User: The target is an ArnR1-like winged helix-turn-helix domain-containing protein from Methanosarcinales. The site mixes acidic, basic and nonpolar side chains across helices, strands and loops. How can an antibody Fv cover such a surface without burying polar groups unpaired?

Target: MRDLIITSNRNYNGDILRKDRSRWEIVQDLLKVTKEEKKVKKTRIMQGAYLDWRNFQRYFVFLLEEGLIENCDSNCYEITKRGEELIRRLDQVDEILNRKV

Starting Fv: VH: EVQLQESGPSLVKPSQTLSLTCSVTGDSITNIRWSWIRKFPGNKLEYMGYISRKGDTSYHPSLKSRISITRDTSKNQYYLQLNSVTTEDTATYYCASNGWEVWGAGTTVTVSS VL: DIVLTQSPATLSVTPGDSVSLSCRASQSVDLMLHWYQQKSHESPRLLIKYTRKSNSGIPSRFSGSGSGTDFTLSINSVETEDFGMYFCQQLESSPLTFGGGTKLEIK

Computed backbone of the complex, before any changes:
């Protein structure tokens, strides 16, 4: 389905170019990728949230420090209950601020 | 606040099964992951394994054939079972929360005949 | 398995001294390294998360630095309650492993 996604943020090559995502929008994207992939490698989380390595590192450490994600095995990460709750609350904030429906 | 307390026998004979309980208060054991760690004489720490919030387990490869970590969500407890123990399993056993921010007080288990 | 080598094995100091404890990993663990304190007859206490982030309630005299394979725990002006064992732990690769420890003792 082509009428539901955030593709407006991509250039001709399909890359995300929006440097001006808020920090919480980036956190939301990272958590959603981790939730959808279940047990996911570090690089997959970075790629799925359209971050370069430098920006990703800071957010990734933050997610671990706050208990929003946790490591499972070698290069394996999954979302926590606290991370799922944060997604829910951020979606509620987005809904309030983006009242277009 | 989260608190953990280990319980179980202090003496186990070789070849028997070591069984320990970690009782958790202040949070539900289904909310985060929980680990077992042991400290040998001589201050060597060994991560043994965990049980995830969804009930999946992961074990240290050297213990995988003899270790089992389980839980009882109605009692808010999780358990360590270590089969076929030897004197080399003599250690202080700790349970710990994810991130290892909260540890139990530890229980010393001696394996001796 | 990733081996963590801590040095020195024992460090004798006078209260008020500033000290540095070393932890070296056999391969890169990025920033995925914790520091613990364990006093006699107590459980381990998490001091520093992810190389440099102080855990809640930890005195500011404790700090961590490093990355990759070389890590340092620094204690500015050691206090009498700081004596005990210090362990590093890596969280990058399974199985998760601990260093052999450094004993901080009174001179």
């Amino acid at each position: 389905m082509r009428d539901l996604i955030i593709t407006s943020n991509r250039n001709y090559n399909g890359d995300i170019l929006r440097k001006d995502r808020s920090r919480w929008e980036i956190v939301q994207d990272l958590l959603k990728v981790t939730k959808e992939e279940k047990k996911v490698k570090k690089t997959r989380i970075m790629q799925g949230a359209y971050l370069d390595w430098r920006n990703f590192q800071r957010y990734f450490v933050f997610l671990l420090e706050e208990g929003l994600i946790e490591n499972c095995d070698s290069n394996c990460y999954e979302i926590t209950k606290r991370g799922e709750e944060l997604i829910r609350r951020l979606d509620q904030v987005d809904e309030i601020l983006n009242r277009k429906v | 606040e989260v608190q953990l307390q280990e319980s179980g026998p202090s003496l186990v004979k070789p070849s028997q099964t070591l069984s320990l309980t970690c009782s958790v208060t202040g949070d539900s054991i289904t909310n985060i992951r929980w680990s077992w760690i042991r400290k040998f004489p001589g201050n060597k720490l060994e991560y043994m394994g965990y049980i995830s919030r969804k009930g999946d387990t992961s074990y240290h490869p050297s213990l995988k054939s003899r270790i089992s970590i389980t839980r009882d969500t109605s009692k808010n407890q999780y358990y360590l079972q270590l089969n076929s123990v030897t004197t080399e399993d003599t250690a202080t056993y700790y349970c710990a929360s994810n991130g290892w921010e909260v540890w139990g007080a530890g229980t010393t288990v001696t394996v001796s005949s | 398995d990733i081996v963590l080598t801590q040095s020195p094995a024992t460090l004798s100091v006078t209260p008020g001294d500033s000290v540095s404890l070393s932890c070296r990993a056999s391969q890169s663990v990025d920033l995925m390294l914790h520091w613990y304190q364990q006093k006699s007859h107590e459980s381990p206490r998490l001091l520093i998360k992810y190389t440099r982030k102080s855990n809640s309630g930890i005195p500011s005299r404790f700090s961590g630095s490093g990355s990759g394979t070389d890590f340092t725990l620094s204690i500015n002006s050691v206090e009498t309650e700081d004596f005990g064992m210090y362990f590093c732990q890596q969280l990058e690769s399974s199985p998760l492993t601990f260093g052999g420890g450094t004993k901080l003792e009174i001179k």

Model: We can follow that through variants, each compared with the working design, the best so far. Every structure, gain, loss and tie here is computed rather than measured. Numbering is sequential along each chain, not by an antibody scheme.

User: Heavy-chain Asn31 in CDR-H1 lies against target Lys81 and hydrogen-bonds to it; light-chain Ser54 in CDR-L2 has no lasting contact. Do N31D and S54L strengthen or weaken the modelled complex?

Model: They do neither, so the starting design stays. Asp31 forms a salt bridge with Lys81, Leu54 finds no partner, and light-chain Lys53 pairs with target Glu66. Exposed ion pairs may add little because water competes for them.

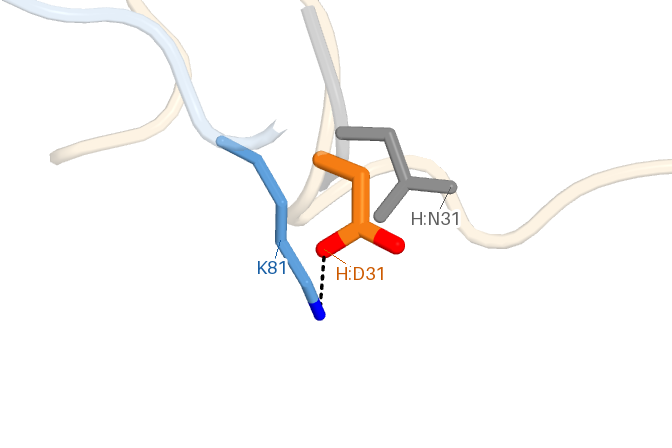
Heavy-chain N31D beside target Lys81, with the old side chain gray, the new one orange and target residues blue. Only one of the repeated predictions is pictured each time, with dashes for its possible hydrogen bonds; a bond that most other predictions lack is treated as absent in the text.

User: Is heavy-chain N31D alone, at that same Lys81 contact, predicted to give the better binder?

Model: No, it is predicted comparable and is not kept. A salt bridge again replaces the hydrogen bond, apparently an even trade.

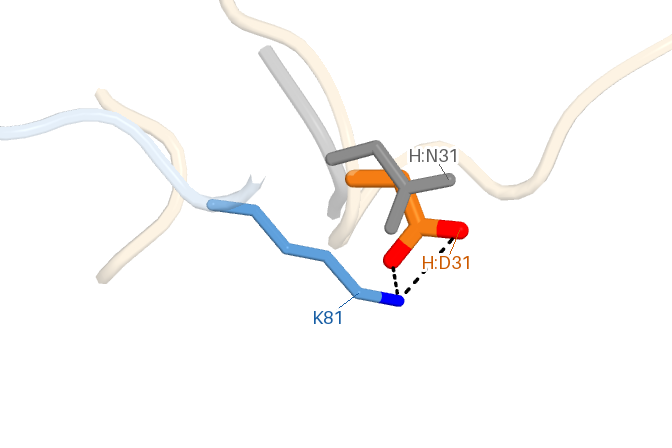
Heavy-chain N31D with target Lys81.

User: Light-chain Lys53 in CDR-L2 rests against target Glu65. What would you expect from K53R?

Model: Expect weaker binding, so lysine stays. The variant has no reliable modelled placement, leaving the cause unclear. Since the charge is unchanged, arginine's broader tip may fit poorly.

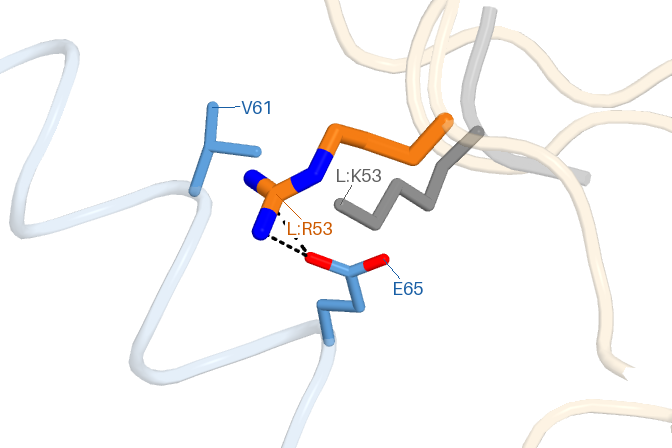
Light-chain K53R with target Val61 and Glu65.

User: Light-chain Ser94 in CDR-L3 contacts target Asp73 and Ser74. Which way does S94T move predicted binding?

Model: Neither way, and it is dropped. Thr94 still contacts Asp73, while its backbone and light-chain Ser93 hydrogen-bond to Ser74. Heavy-chain Asp56 loses its salt bridge to target Lys39, perhaps offsetting this.

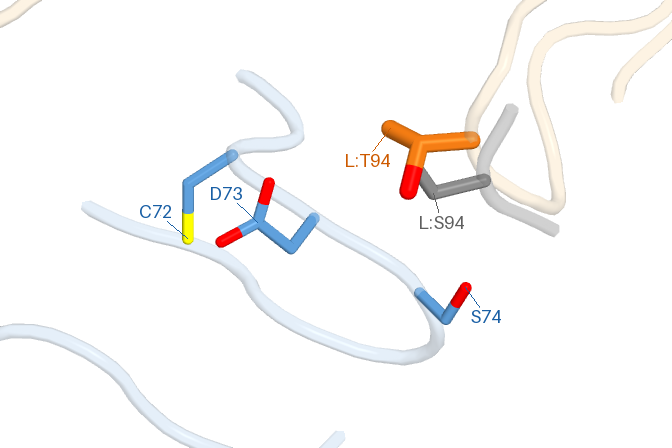
Light-chain S94T with target Cys72, Asp73 and Ser74.

User: Heavy-chain Arg33 in CDR-H1 hydrogen-bonds to the backbone of target Asn71, a residue that light-chain Leu91 in CDR-L3 only grazes. Is the predicted binder worse after R33W and L91I?

Model: Yes, far worse, and neither is kept. No dependable complex emerges. Replacing arginine's hydrogen bond with a bulky ring is a plausible cause, but L91I could contribute.

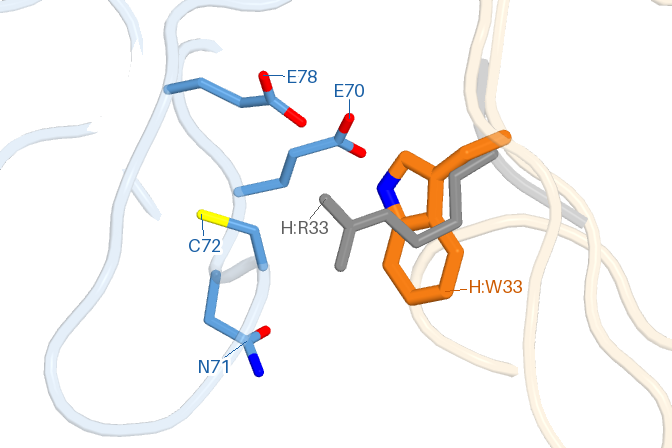
Heavy-chain R33W, overlaid on the earlier design's pose, with target Glu70, Asn71, Cys72 and Glu78.

User: Light-chain Asp30 in CDR-L1 forms a salt bridge with target Lys42. Does D30Y tend to improve or spoil predicted binding?

Model: It seems to do neither, so aspartate stays. Tyr30 meets target Trp53, and other light-chain residues gain contacts with target Val61 and Asn71. Losing the bridges to target Lys42 and Lys39 may cancel those gains.

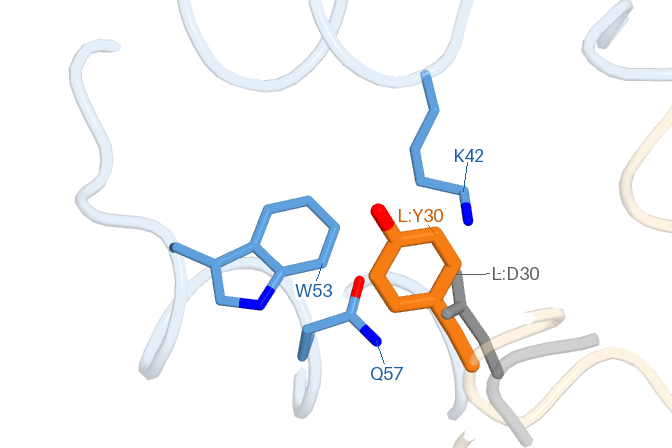
Light-chain D30Y with target Lys42, Trp53 and Gln57.

User: In CDR-L3, light-chain Glu92 also pairs with target Lys42, while Ser94 sits against target Asp73 and Ser74. Do E92M and S94D strengthen or weaken the computed complex?

Model: Neither, and both are dropped. Met92 gives up the salt bridge and only skims Ser74. Asp94 hydrogen-bonds to Ser74 but brings its negative charge close to Asp73. With contacts also rearranging elsewhere, gains and losses probably balance.

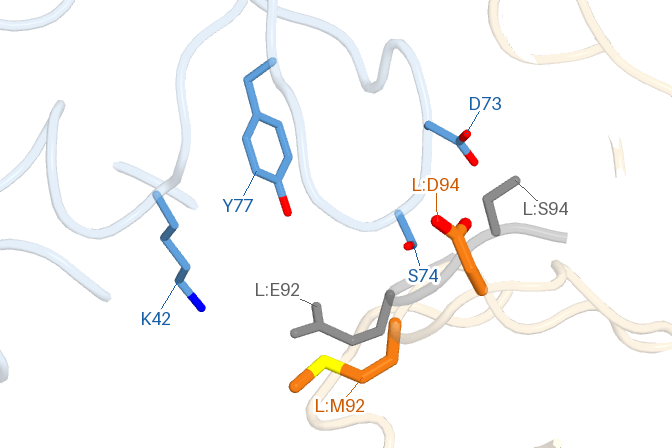
Light-chain S94D and E92M with target Lys42, Asp73, Ser74 and Tyr77.

User: Heavy-chain Ser52 in CDR-H2 just reaches target Glu78, and light-chain Ser93 in CDR-L3 brushes target Ser74. Is the S52Y and S93A variant predicted to be the better binder?

Model: No, it is predicted far worse, so both serines stay. Its placement is uncertain. Tyrosine may crowd a space suited to serine, though the two mutations cannot be separated.

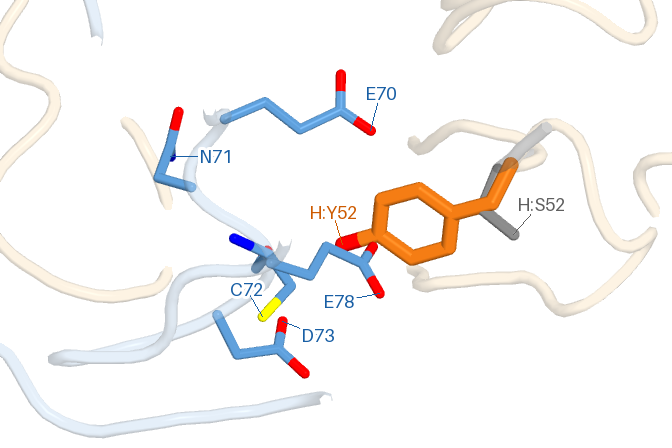
Heavy-chain S52Y, overlaid on the earlier design's pose, with target Glu70 through Asp73 and Glu78.

User: Heavy-chain Tyr50 in CDR-H2 presses against target Cys72 and hydrogen-bonds to its backbone. What would you expect from Y50K?

Model: Expect much weaker binding; tyrosine stays. No trustworthy arrangement is found. A flexible, charged lysine probably cannot replace a ring that supplies both packing and a well-positioned hydroxyl.

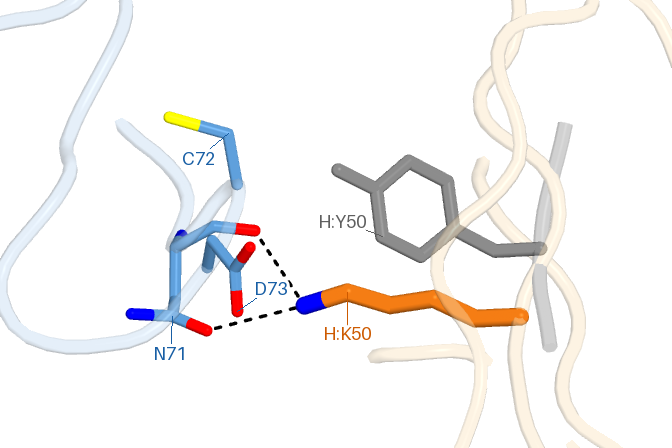
Heavy-chain Y50K with target Asn71, Cys72 and Asp73.

User: Light-chain Leu31 in CDR-L1 makes marginal contact with target Val61. In which direction does L31F move predicted binding?

Model: Upward, and this becomes the working design. Phe31 contacts target Lys42, Trp53, Gln57, Phe60 and Val61, so the larger ring likely covers nonpolar surface that leucine hardly reaches. Meanwhile, heavy-chain Asn31 lets go of target Lys81, and heavy-chain Arg53 switches from target Glu84 to Glu70.

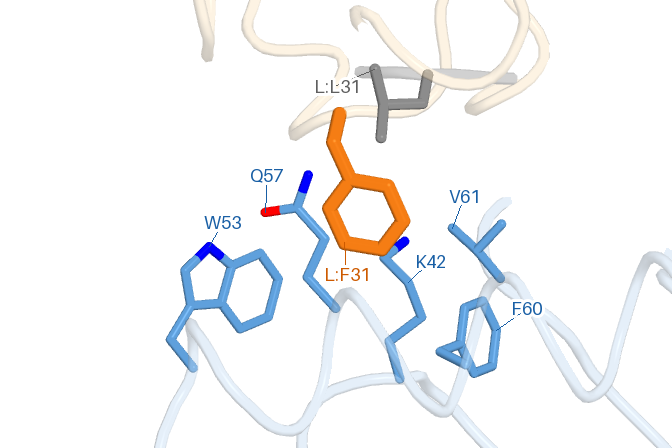
Light-chain L31F with target Lys42, Trp53, Gln57, Phe60 and Val61.

User: Neither heavy-chain Asn31 nor light-chain Leu96 in CDR-L3 now holds a steady contact. Is the predicted binder worse after N31D and L96W?

Model: No, it is predicted to bind better, and both carry forward. The pose shifts: Trp96 lies against target Asn71, Cys72 and Asp73, while Asp31 only grazes target Lys81. Heavy-chain Arg53 returns to target Glu84, heavy-chain Ser58 hydrogen-bonds to Asp73, and light-chain Phe31 reaches target Leu64. Tryptophan plausibly fills a gap, but its effect is not isolated.

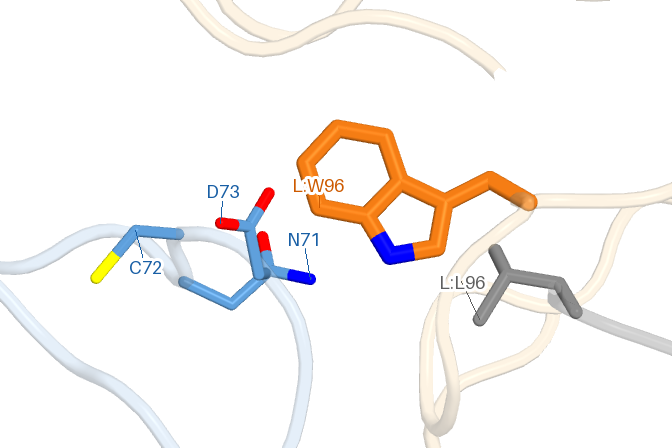
Light-chain L96W with target Asn71, Cys72 and Asp73.

User: Heavy-chain Ile32 in CDR-H1 has no stable target partner, and light-chain Glu92 now only skims target Asp73, Ser74, Asn75 and Tyr77. Do I32H and E92R tend to improve or spoil modelled binding?

Model: They tend to improve it, and both join the working design. The contacts do not explain why: His32 gains none, and Arg92 merely brushes Asp73, Ser74 and Asn75. Reversing the charge near Asp73 might help, as might an indirect effect of histidine.

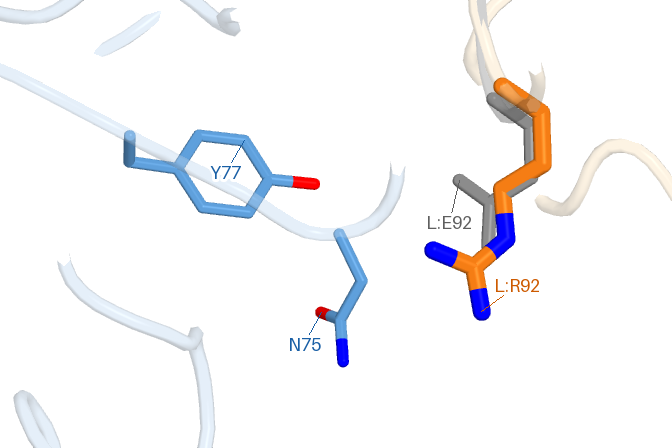
Light-chain E92R with target Asn75 and Tyr77.

User: Heavy-chain Thr30 in CDR-H1 makes no lasting contact, while light-chain Met32 in CDR-L1 lies against target Leu64 and Asn71. Do T30K and M32Q strengthen or weaken the predicted complex?

Model: They do neither and are dropped. Lys30 finds no partner. Gln32 hydrogen-bonds to target Asn71 and Tyr77, apparently exchanging packing for polar contacts of similar worth.

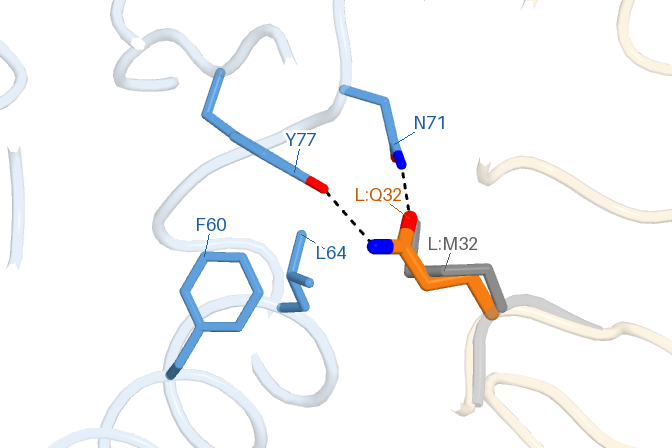
Light-chain M32Q with target Phe60, Leu64, Asn71 and Tyr77.

User: In CDR-L2, light-chain Arg52 forms a salt bridge with target Glu65, and light-chain Asn55 has no regular contact. Is the R52K and N55L variant predicted to be the better binder?

Model: No, it is predicted comparable and is set aside. Neither new residue engages the target steadily, although light-chain Lys49 now touches Glu65. That salt bridge appears dispensable.

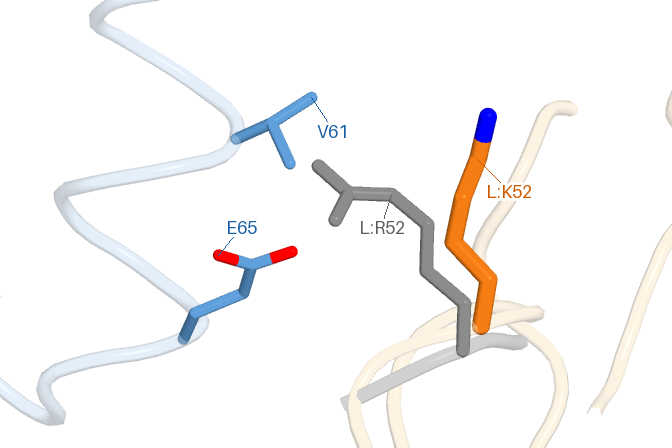
Light-chain R52K with target Val61 and Glu65.

User: Heavy-chain Asn98 in CDR-H3 has no consistent contact. What would you expect from N98S together with light-chain M32Q, again replacing the methionine against target Leu64 and Asn71?

Model: Expect roughly unchanged binding; neither is kept. Ser98 just reaches target Glu70, and Gln32 repeats its hydrogen bonds, while contacts with target Glu66 and Asp73 slip elsewhere. Again, the exchange looks even.

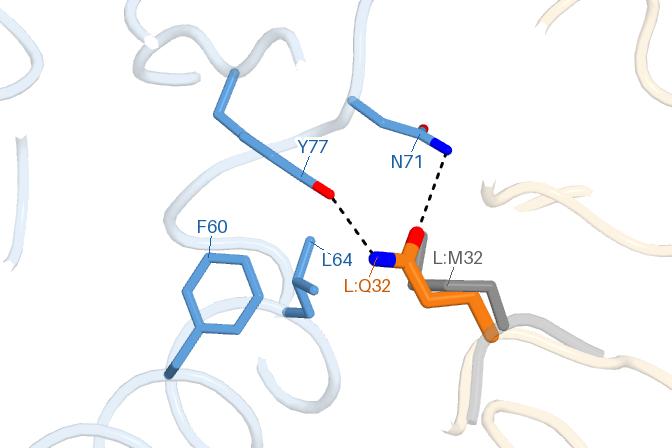
Light-chain M32Q near target Phe60, Leu64, Asn71 and Tyr77.

User: Light-chain Asp30 pairs with target Lys42. Light-chain Trp96 covers target Asn71 through Asp73 and hydrogen-bonds to the Asp73 backbone. Which way do D30N and W96V move predicted binding?

Model: Downward, so the working design stands. Asn30 only brushes target Lys42 and Gln57, Val96 has no steady contact, and heavy-chain Lys54 approaches the like charge of target Lys38. Losing the ring is a likely cause, but the lost salt bridge may matter too.

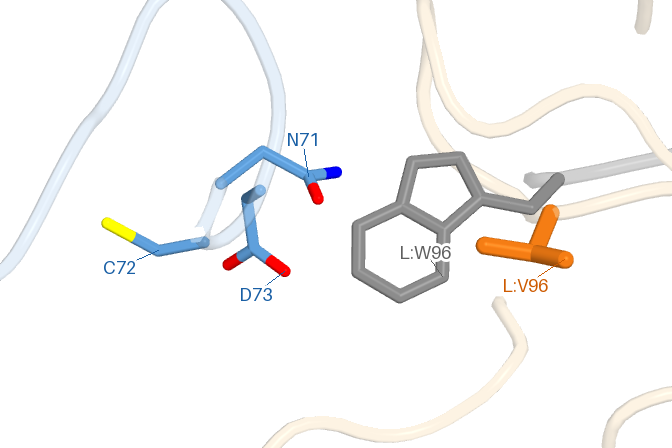
Light-chain W96V with target Asn71, Cys72 and Asp73.

User: Which design is best overall?

Model: The one carrying heavy-chain N31D and I32H with light-chain L31F, E92R and L96W. It is predicted to bind far better than the start, with a confidently modelled interface.

Its sequence: VH: EVQLQESGPSLVKPSQTLSLTCSVTGDSITDHRWSWIRKFPGNKLEYMGYISRKGDTSYHPSLKSRISITRDTSKNQYYLQLNSVTTEDTATYYCASNGWEVWGAGTTVTVSS VL: DIVLTQSPATLSVTPGDSVSLSCRASQSVDFMLHWYQQKSHESPRLLIKYTRKSNSGIPSRFSGSGSGTDFTLSINSVETEDFGMYFCQQLRSSPWTFGGGTKLEIK

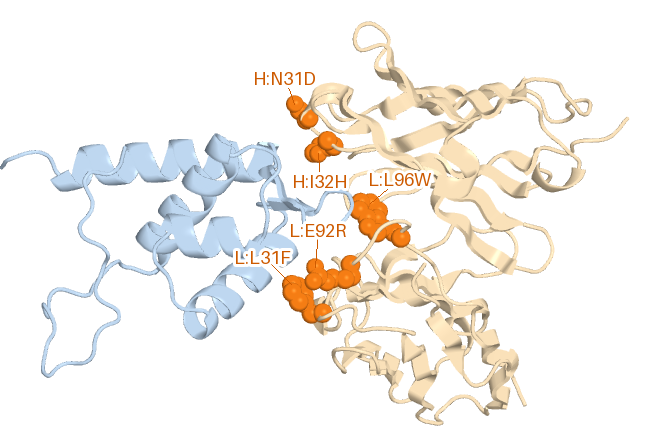
The whole final complex, with the target pale blue, the binder pale orange and side chains that differ from the start as orange spheres.

User: What does this target want from a binder?

Model: The predictions favor aromatic side chains where smaller ones fall short. The clearest case is light-chain Phe31 on the target's helical patch of Phe60, Val61 and Leu64. Light-chain Trp96 against target Asn71 through Asp73 is also favored, though only through paired mutations.

They favor keeping heavy-chain Tyr50, light-chain Lys53 beside target Glu65 and Glu66, and probably heavy-chain Arg33, which engages target Glu70 and the Asn71 backbone. Light-chain position 32 appears to accept methionine or glutamine.

Complementary charges complete the modelled interface: heavy-chain Asp31, Arg53 and Asp56 meet target Lys81, Glu84 and Lys39 respectively, and light-chain Asp30 meets target Lys42. An extra salt bridge alone need not help. Heavy-chain His32 and light-chain Arg92 are favored together, for unclear reasons.

The predictions argue against lysine at heavy-chain 50 and arginine at light-chain 53. Less certainly, since each comes with a second mutation, they disfavor large rings at heavy-chain 33 or 52 and a small side chain at light-chain 96.